# Substitutions in an antibody Fv against a Streptomyces HSP90-like ATPase domain

The target was a histidine kinase/HSP90-like ATPase domain-containing protein from Streptomyces.

Target sequence: MSEARSWASDFLCGLSRMHPPASSDAHDDVLLVVSALSSNAFAFAPGPFTLTLGSTLSGRVHVALTDTNPTEPRPRPFDLNGCGGLGWHLINALAEQTIIGPEVDGKTVHTFLPW

Starting Fv, with heavy (HC) and light (LC) chains each numbered sequentially: VH: EVQLVQSGPELKKPGASVKVSCKASGYLFAFYRINWVRQAPGQGLEWMGWIRGFRDKLTYADDFKGRFVFSLDTSVSTAYLQISSLKAEDTAVYYCERMQESDNWGQGTLVTVSS VL: DIQVTQSPSSLSASVGDRVTITCITSTDIFNALNWYQQKPGKVPKLLISGASTLEPGVPSRFSGSGSGTDFTLTISSLQPEDVATYYCLQYWLGTLTFGQGTKVEIK

Co-folded model of the target and the binder:
């Protein structure tokens, strides 16, 4: 998880030099989504996950995570008593679009964030 | 259970203002967009835009930039649509709607503008 | 803005007929398209999400297909209770556009 964030931060620093983000929140919001996706995969999917970051022709950041759990993610109500559950709410709030792609032994969660 | 409950019907004269409310329950209100959708009598559905509390974001459809103003009161989980300088062509049913994770519609608020 | 062209604007068919409704978008929206049914005086009801995913409780005679720019709603065997207006909705990257609607009637 910390390696995923570090790798994502290096990518975004490089992207920022070529295409500066439109808002001061953009860089941190991508890192939040990377962390939320990685945490969900670690908590709920057996085996390794693959994280992919890129930019789109429309000037967005594309964050994709492939894991080994074919079950589509579901948000849960926020629970102050012990179940955080904010990860999917944050992804839904920060991404302009989310797409779930089926895989043979898992799924890919695609997110598109403003930059 | 997610519910959206709208304020009652309004009868107004041209030039007046109206404020439609949409009270939400059953989810983390600030994290999800509230869309506003218009349907004039006998006509199709028109998206007007959306508002979200988290990061204070909103978007208006091009045809609704001007006399239409979205707002929120997160302390009471309520979204508002205000229409100023009402015209006869503003006569319509106005819906609030949440489509992320589940699709939930308010019951609609009829606004009638007549001399 | 992403434009959506829905066709036909109306149709009339017999009970048991196969009905198709199309939506064409001005740009590639992947699968970010929903289909709604609306009966007079009622709120719209979601039938199909993500171009092809049938919503819980929706009869299996409804199906959606397509990706990119061309999308189709199919009713495999039209029933009397399917008389309604149908709308597609594109929702790619945070903006929404409804199709003009298709009014479906029984002959």
């Amino acid at each position: 998880m910390s390696e995923a964030r570090s790798w994502a931060s290096d990518f975004l620093c490089g992207l920022s030099r070529m295409h500066p983000p439109a808002s001061s929140d953009a860089h941190d919001d991508v890192l939040l989504v990377v962390s939320a996706l990685s945490s969900n995969a670690f908590a709920f999917a057996p085996g390794p996950f693959t994280l992919t970051l890129g930019s789109t022709l429309s000037g967005r950041v594309h964050v994709a995570l492939t894991d080994t759990n074919p079950t589509e993610p579901r948000p849960r109500p926020f629970d102050l008593n012990g179940c955080g559950g904010l990860g999917w709410h944050l992804i839904n709030a920060l991404a302009e679009q989310t797409i779930i792609g089926p895989e043979v032994d898992g799924k890919t969660v695609h997110t598109f964030l403003p930059w | 259970e997610v519910q959206l409950v709208q304020s009652g019907p309004e009868l107004k004269k041209p030039g007046a203002s109206v404020k439609v409310s949409c009270k939400a329950s059953g989810y983390l209100f600030a994290f999800y967009r509230i869309n506003w959708v218009r349907q004039a009598p006998g006509q199709g559905l028109e998206w007007m835009g959306w508002i979200r509390g988290f990061r204070d974001k909103l978007t208006y459809a091009d045809d609704f930039k001007g006399r239409f103003v979205f707002s929120l009161d997160t302390s009471v989980s309520t979204a508002y649509l205000q229409i100023s300088s009402l015209k006869a062509e503003d006569t319509a049913v106005y819906y609030c709607e949440r489509m992320q994770e589940s699709d939930n519609w308010g019951q609609g608020t009829l606004v009638t503008v007549s001399s | 803005d992403i434009q959506v062209t829905q066709s036909p604007s109306s149709l009339s068919a017999s009970v048991g007929d196969r009905v198709t409704i199309t939506c064409i978008t001005s740009t590639d929206i992947f699968n970010a398209l929903n289909w709604y049914q609306q009966k007079p005086g009622k709120v719209p009801k979601l039938l199909i999400s993500g171009a092809s995913t049938l919503e819980p409780g929706v009869p299996s005679r409804f199906s959606g297909s397509g990706s990119g720019t061309d999308f189709t709603l199919t009713i495999s065997s039209l029933q009397p209770e399917d008389v309604a207006t149908y709308y597609c909705l594109q929702y790619w990257l945070g903006t929404l556009t409804f199709g003009q609607g298709t009014k479906v009637e029984i002959k």

All structures and binding outcomes described here were computed rather than measured.

## CDR-L3 and the target's strands

Applied to the starting binder, LC W92R was predicted to be highly detrimental to binding. Trp92 had rested against the target's strand residues Gln97, Ile99 and Phe112, whereas the mutant could not be placed reliably. A flexible, charged side chain probably suited this largely nonpolar patch less than a broad ring.

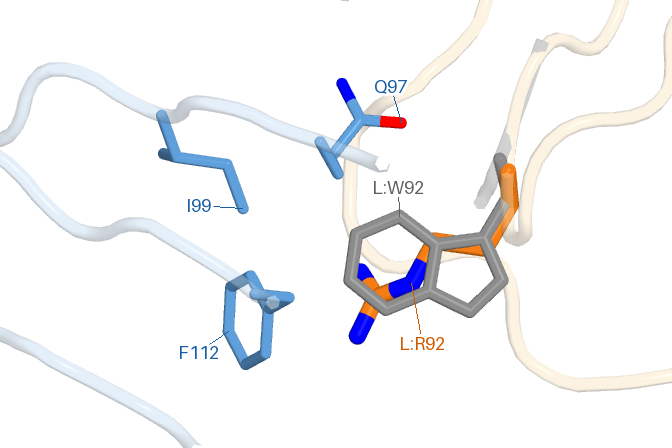
LC W92R overlaid on the starting pose near target Gln97, Ile99 and Phe112, with the old side chain gray, the new one orange and target residues blue. Dashes in these pictures mark polar contacts in a single prediction; some don't hold up in repeat predictions, and the text doesn't count them.

LC L93Y was binding-neutral in the prediction and was not retained. Leu93 had contacted target Arg60, Glu96 and Phe112. Tyrosine exchanged Glu96 for Gln97 and preserved the backbone hydrogen bond to Gln97, suggesting room for a larger uncharged residue.

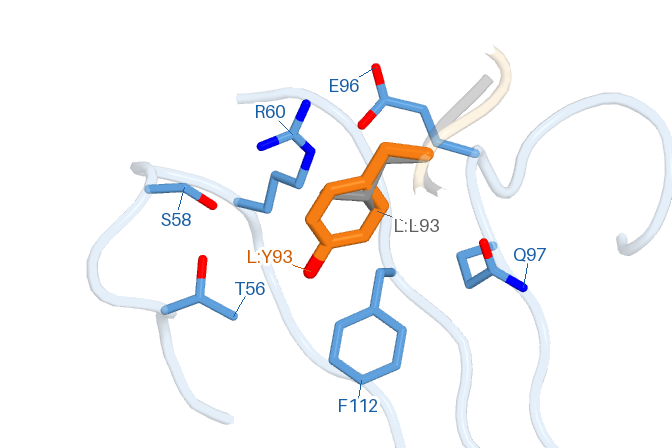
LC L93Y near target Arg60, Glu96, Gln97 and Phe112.

## The heavy-chain loops and the edge of CDR-L3

For HC L28P + E101D, the predicted binding verdict was an improvement, and this mutant became the running best. In CDR-H1, Pro28 kept leucine's contact with target His89 but not Phe78. In CDR-H3, the shorter Asp101 left target Pro75 and Asn92 to hydrogen-bond with Trp88. HC Tyr32 gained a bond to target Asn92, HC Arg33 bonded to the Glu96 backbone, and LC Phe30 reached His110. Neither substitution could be credited separately.

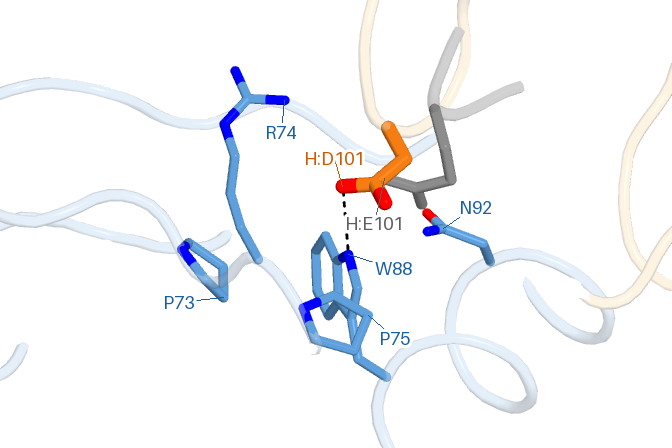
HC E101D near target Pro75, Trp88 and Asn92.

With HC F31L + F54M in place, the binder was predicted to underperform the running best. Phe31 had covered the target helix at His89, Leu90 and Ala93, but leucine only grazed the latter two. In CDR-H2, Met54 kept target Leu94 and traded Ala93 for Leu90. HC Tyr32 and Arg33 lost their new bonds. Flat rings may have fitted this helical face better.

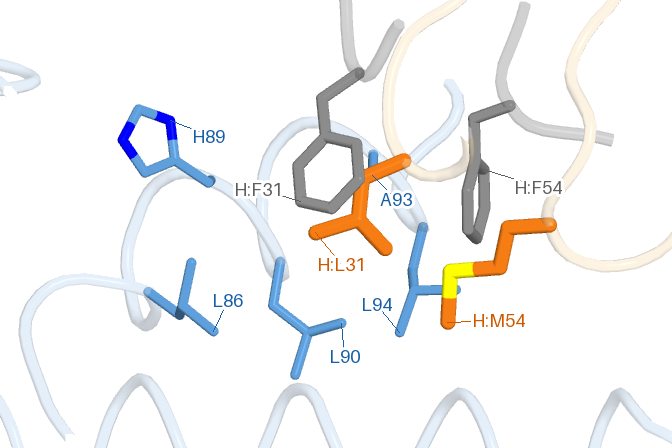
HC F31L + F54M near target His89, Leu90, Ala93 and Leu94.

LC L93K was predicted to be severely detrimental, and no dependable complex emerged. Lysine would have brought a positive charge to leucine's place beside target Arg60 and Phe112. Because tyrosine had been tolerated, repulsion or charge burial seemed likelier than crowding.

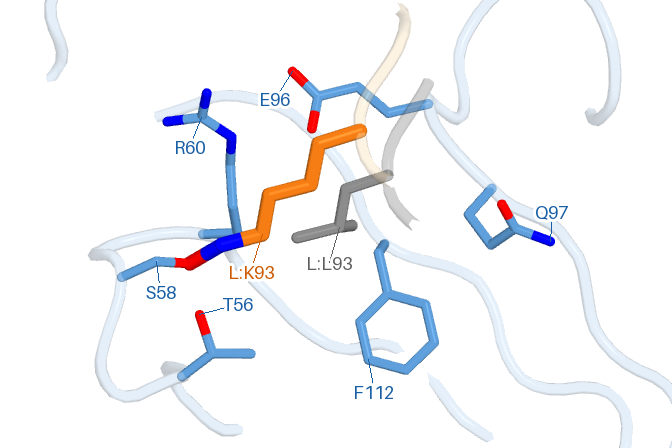
LC L93K near target Arg60, Gln97 and Phe112.

HC G26H + Q100Y was a predicted loss for binding. Position 26 in CDR-H1 made no consistent contact with either residue. Tyr100 replaced glutamine's bond to the target Asn92 backbone with contact at Pro75 and bonds to Trp88 and Asn92. However, HC Tyr32 lost Asn92 and HC Arg33 lost Glu96, so the ring may have gained contacts at its neighbours' expense.

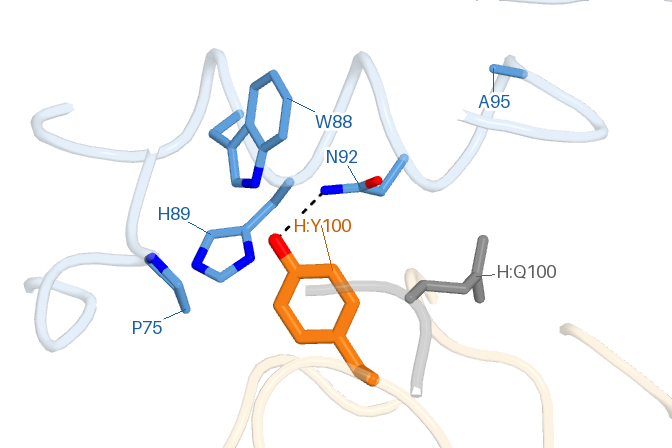
HC Q100Y near target Pro75, Trp88 and Asn92.

The computed verdict on HC Q100R was that binding worsened. Arginine lay against target Asn92 without glutamine's backbone bond. Although HC Asp101 gained a bond to Asn92, HC Arg33 lost target Glu96 and LC Phe30 lost His110. The compact, neutral amide apparently fitted better.

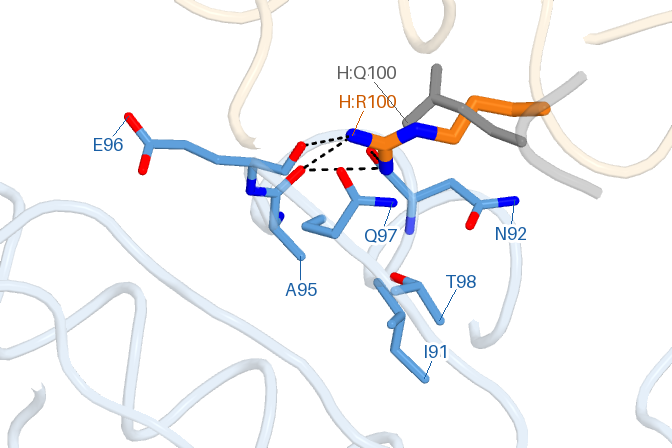
HC Q100R near target Asn92, Ala95 and Glu96.

## CDR-L2 and contacts across both chains

With LC T53S in place, the binder was predicted to match the running best, which was kept. This CDR-L2 threonine had only brushed target Glu72, Ile100 and Pro102, and serine brushed Glu72 alone. The missing methyl group presumably mattered little at the periphery.

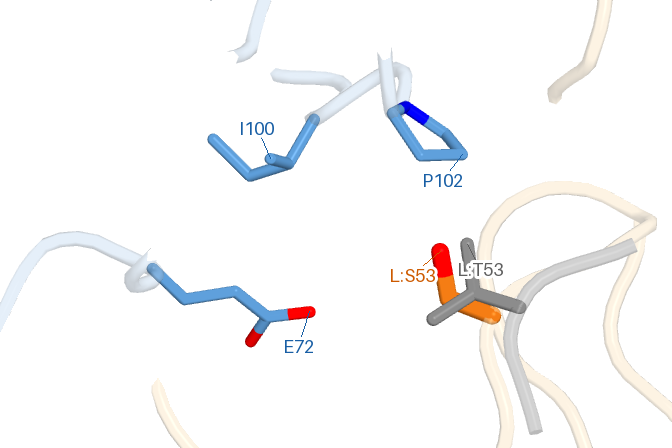
LC T53S near target Glu72, Ile100 and Pro102.

HC R52K + D101E was predicted to be neutral for binding and was not adopted. Both substitutions conserved charge. Lys52 in CDR-H2 maintained arginine's bond to the target Ala93 backbone, while Glu101 replaced the hydrogen bond to target Trp88 with packing against Trp88 and Pro75.

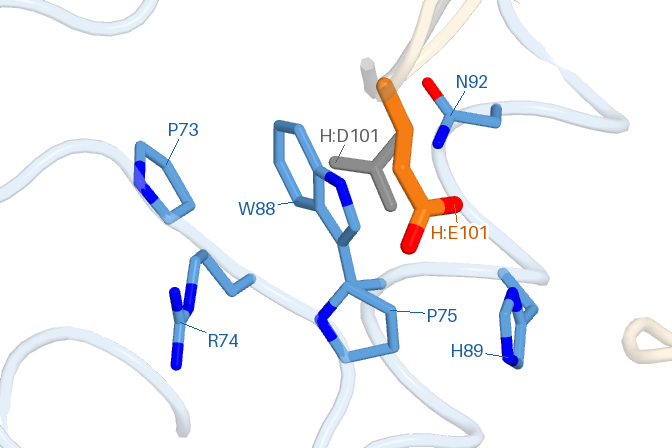
HC D101E near target Pro75 and Trp88.

HC F54Y + LC L93I was a loss for predicted binding. Tyr54 still met target Ala93 and Leu94. Ile93 retained Arg60, Phe112 and the backbone bond to Gln97 on the target, and added Glu96. The contacts did not explain the decline.

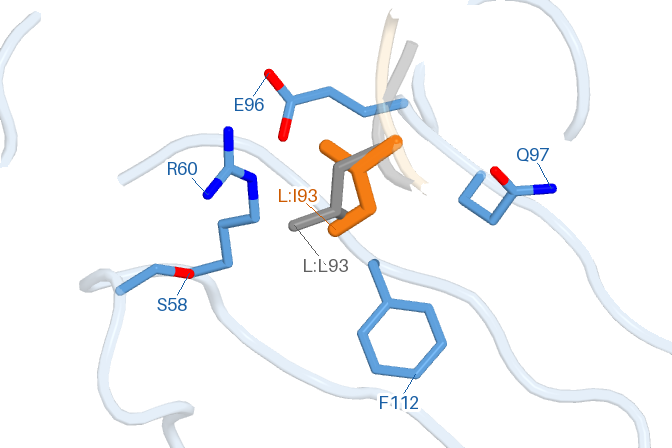
LC L93I near target Arg60, Glu96, Gln97 and Phe112.

For HC Y32N + LC F30G, the predicted verdict was much worse binding, without a trustworthy pose. Tyr32 had both packed against and hydrogen-bonded to target His89 and Asn92, while Phe30 in CDR-L1 had met Ile99 and His110. Removing both rings probably weakened the helix and strand contacts together.

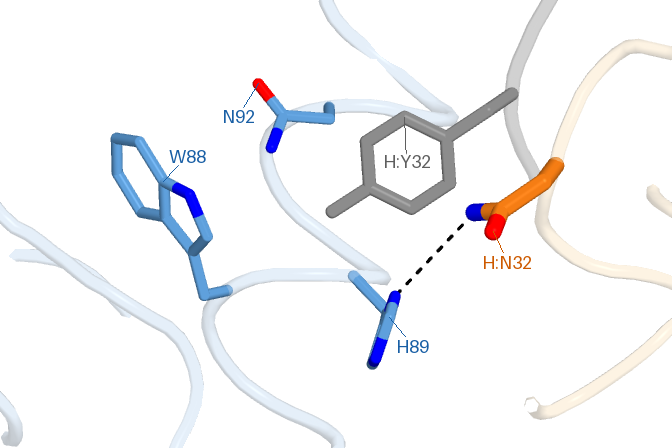
HC Y32N near target Trp88, His89 and Asn92.

With HC D101E + LC Y91Q, the modelled binder fell behind the running best. Glu101 again traded its bond to target Trp88 for packing there and at Pro75. In CDR-L3, Gln91 scarcely reached target Gln97, against which tyrosine had rested. Since D101E had appeared in a neutral pair, losing the ring was the likelier cause.

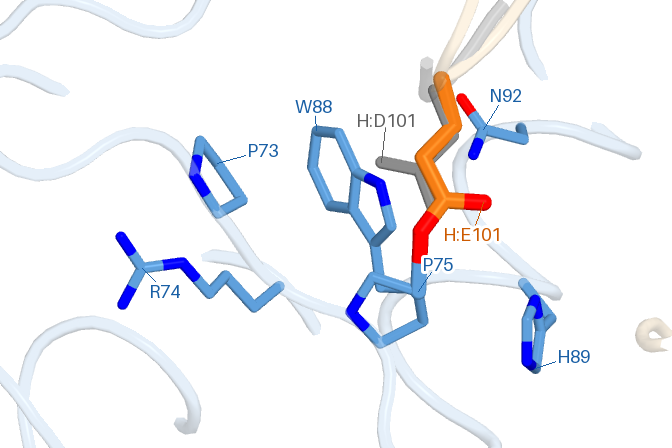
HC D101E near target Pro75 and Trp88.

## CDR-H1, CDR-H2 and the target's helices

Applied to this binder, HC F31V + Y32I was predicted to be detrimental. Val31 only skimmed the target helix, and Ile32 touched His89 without tyrosine's bonds to His89 and Asn92. HC Gln100 switched its bond from the Asn92 backbone to His89. The smaller aliphatic residues apparently supplied neither the rings' coverage nor the hydroxyl's bonding.

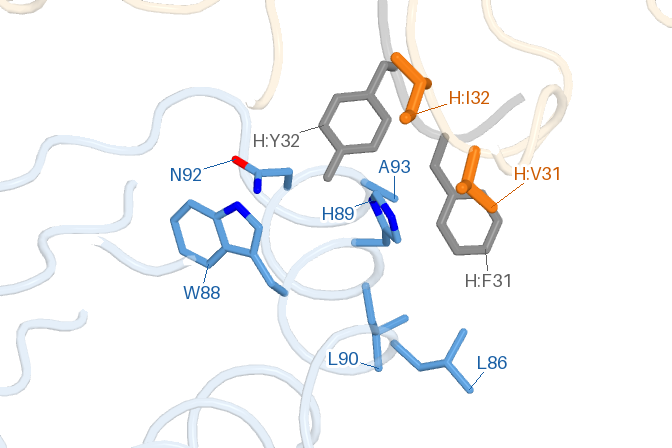
HC F31V + Y32I near target His89, Leu90, Asn92 and Ala93.

HC R52K + R55N was a computed loss for binding. Lys52 again held the target Ala93 backbone, but Asn55 forfeited arginine's salt bridges to target Asp25 and Asp29. HC Tyr32 and Gln100 also lost their bonds to Asn92. Given the earlier tolerance of R52K in a pair, the missing charge at 55 was probably responsible.

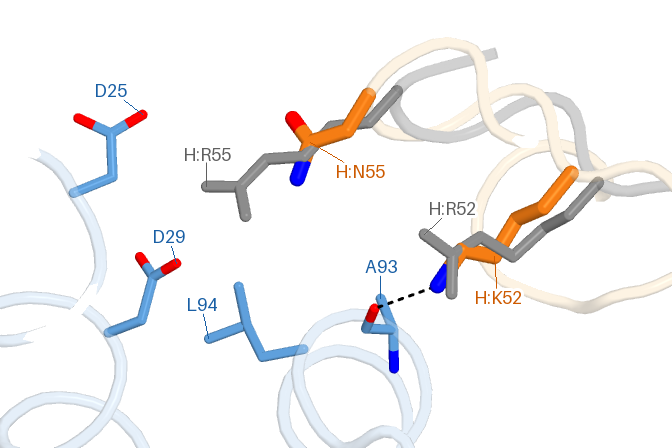
HC R52K + R55N near target Asp25, Asp29 and Ala93.

The verdict on HC Y32W + LC W92F was weaker predicted binding. Trp32 retained the packing and the bond to target His89, but neither it nor HC Gln100 bonded to Asn92. The smaller Phe92 kept target Gln97 and Ile99 but missed Phe112. Aromatic character alone thus seemed insufficient for at least one position.

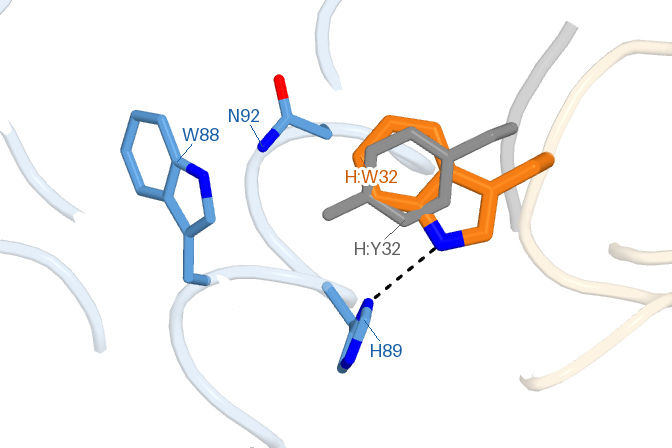
HC Y32W near target Trp88, His89 and Asn92.

## CDR-L1 and the junction of helix and strand

With HC Q100I + LC F30Y, the binder was expected to underperform the running best. Isoleucine's side chain could not hydrogen-bond to the target Asn92 backbone, and HC Tyr32 also lost Asn92. Tyr30 kept target Ile99 but not His110. As with tyrosine and arginine at 100, the missing backbone bond may have contributed.

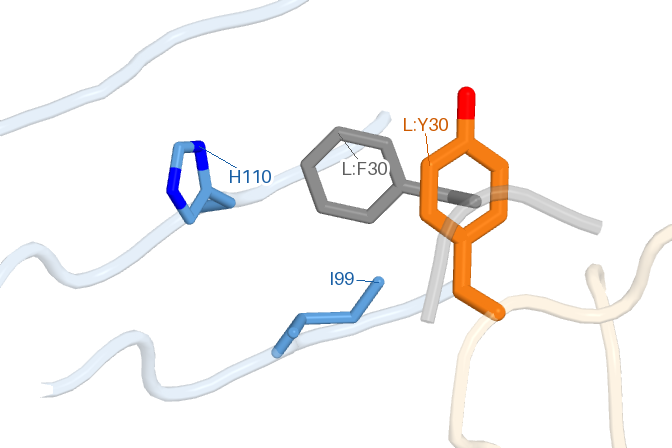
LC F30Y near target Ile99 and His110.

LC A32V was predicted to benefit binding and was carried forward. This CDR-L1 alanine had hardly reached target Ile99, whereas valine packed against Gln97 and Ile99, probably filling a gap. HC Phe54 gained target Leu90 and HC Asp101 bonded to Asn92, although LC Phe30 lost its contacts and HC Arg33 its bond to Glu96.

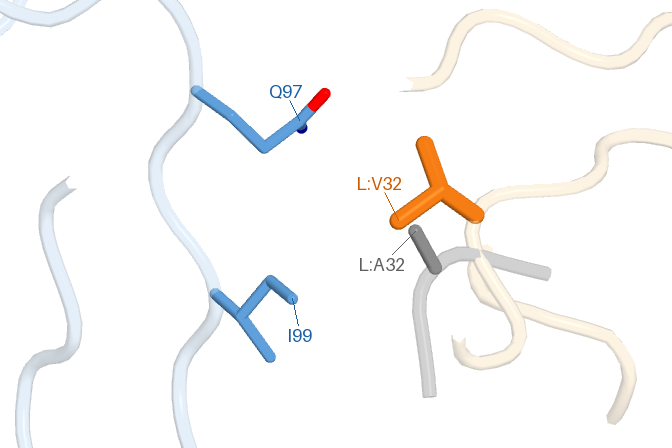
LC A32V near target Gln97 and Ile99.

HC R52Q + LC G94S was a predicted gain for binding and became the running best. Gln52 preserved the bond to the target Ala93 backbone and added packing there. In CDR-L3, Ser94 hydrogen-bonded to the target Glu96 backbone, which glycine had merely approached. HC Arg33 bonded to the backbone of target Ala95, and HC Lys57 to those of Ala93 and Leu94. The pair apparently satisfied exposed backbone groups at the helix end, though their separate contributions were unresolved.

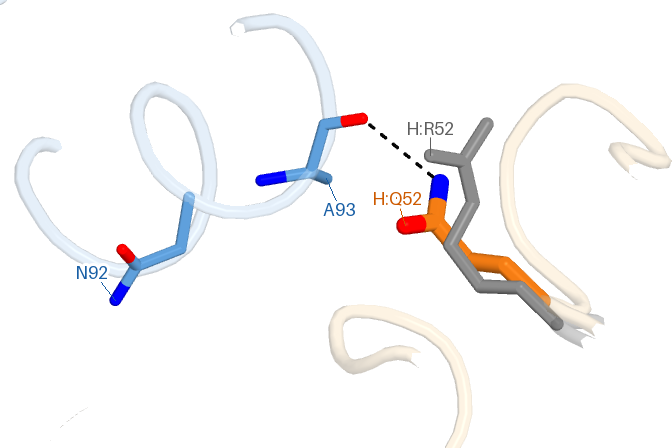
HC R52Q near target Asn92 and Ala93.

## The interface as a whole

The best design overall carried HC L28P + R52Q + E101D and LC A32V + G94S. Its interface was modelled confidently, and its predicted binding was far better than that of the starting Fv.

Final sequence: VH: EVQLVQSGPELKKPGASVKVSCKASGYPFAFYRINWVRQAPGQGLEWMGWIQGFRDKLTYADDFKGRFVFSLDTSVSTAYLQISSLKAEDTAVYYCERMQDSDNWGQGTLVTVSS VL: DIQVTQSPSSLSASVGDRVTITCITSTDIFNVLNWYQQKPGKVPKLLISGASTLEPGVPSRFSGSGSGTDFTLTISSLQPEDVATYYCLQYWLSTLTFGQGTKVEIK

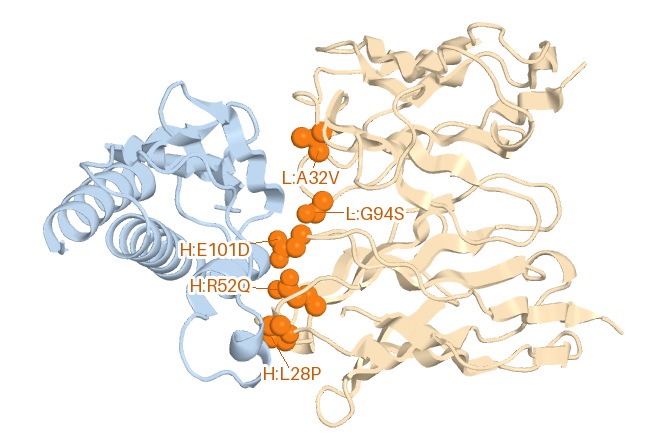
The final complex, with the target pale blue, the binder pale orange and the substituted side chains as orange spheres.

Along the target helix from Trp88 to Leu94, the predictions favored HC Phe31 and Phe54 for coverage, Tyr32 and Gln100 for hydrogen bonds around Asn92, and an acidic residue at HC 101. HC Arg55 supplied the positive charge for target Asp25 and Asp29. The target backbone from Ala93 to Glu96 suited polar partners, namely HC Arg33, Gln52 and Lys57 and LC Ser94. The strands favored nonpolar bulk from LC Val32, Trp92 and leucine or tyrosine at 93, probably supported by Tyr91.

Above all, the predictions argued against positive charge at LC 92 or 93, and against removing the HC Tyr32 and LC Phe30 rings together. They also disfavored replacing HC Gln100 and, in paired substitutions, shrinking the CDR-H1 aromatics or neutralizing HC Arg55.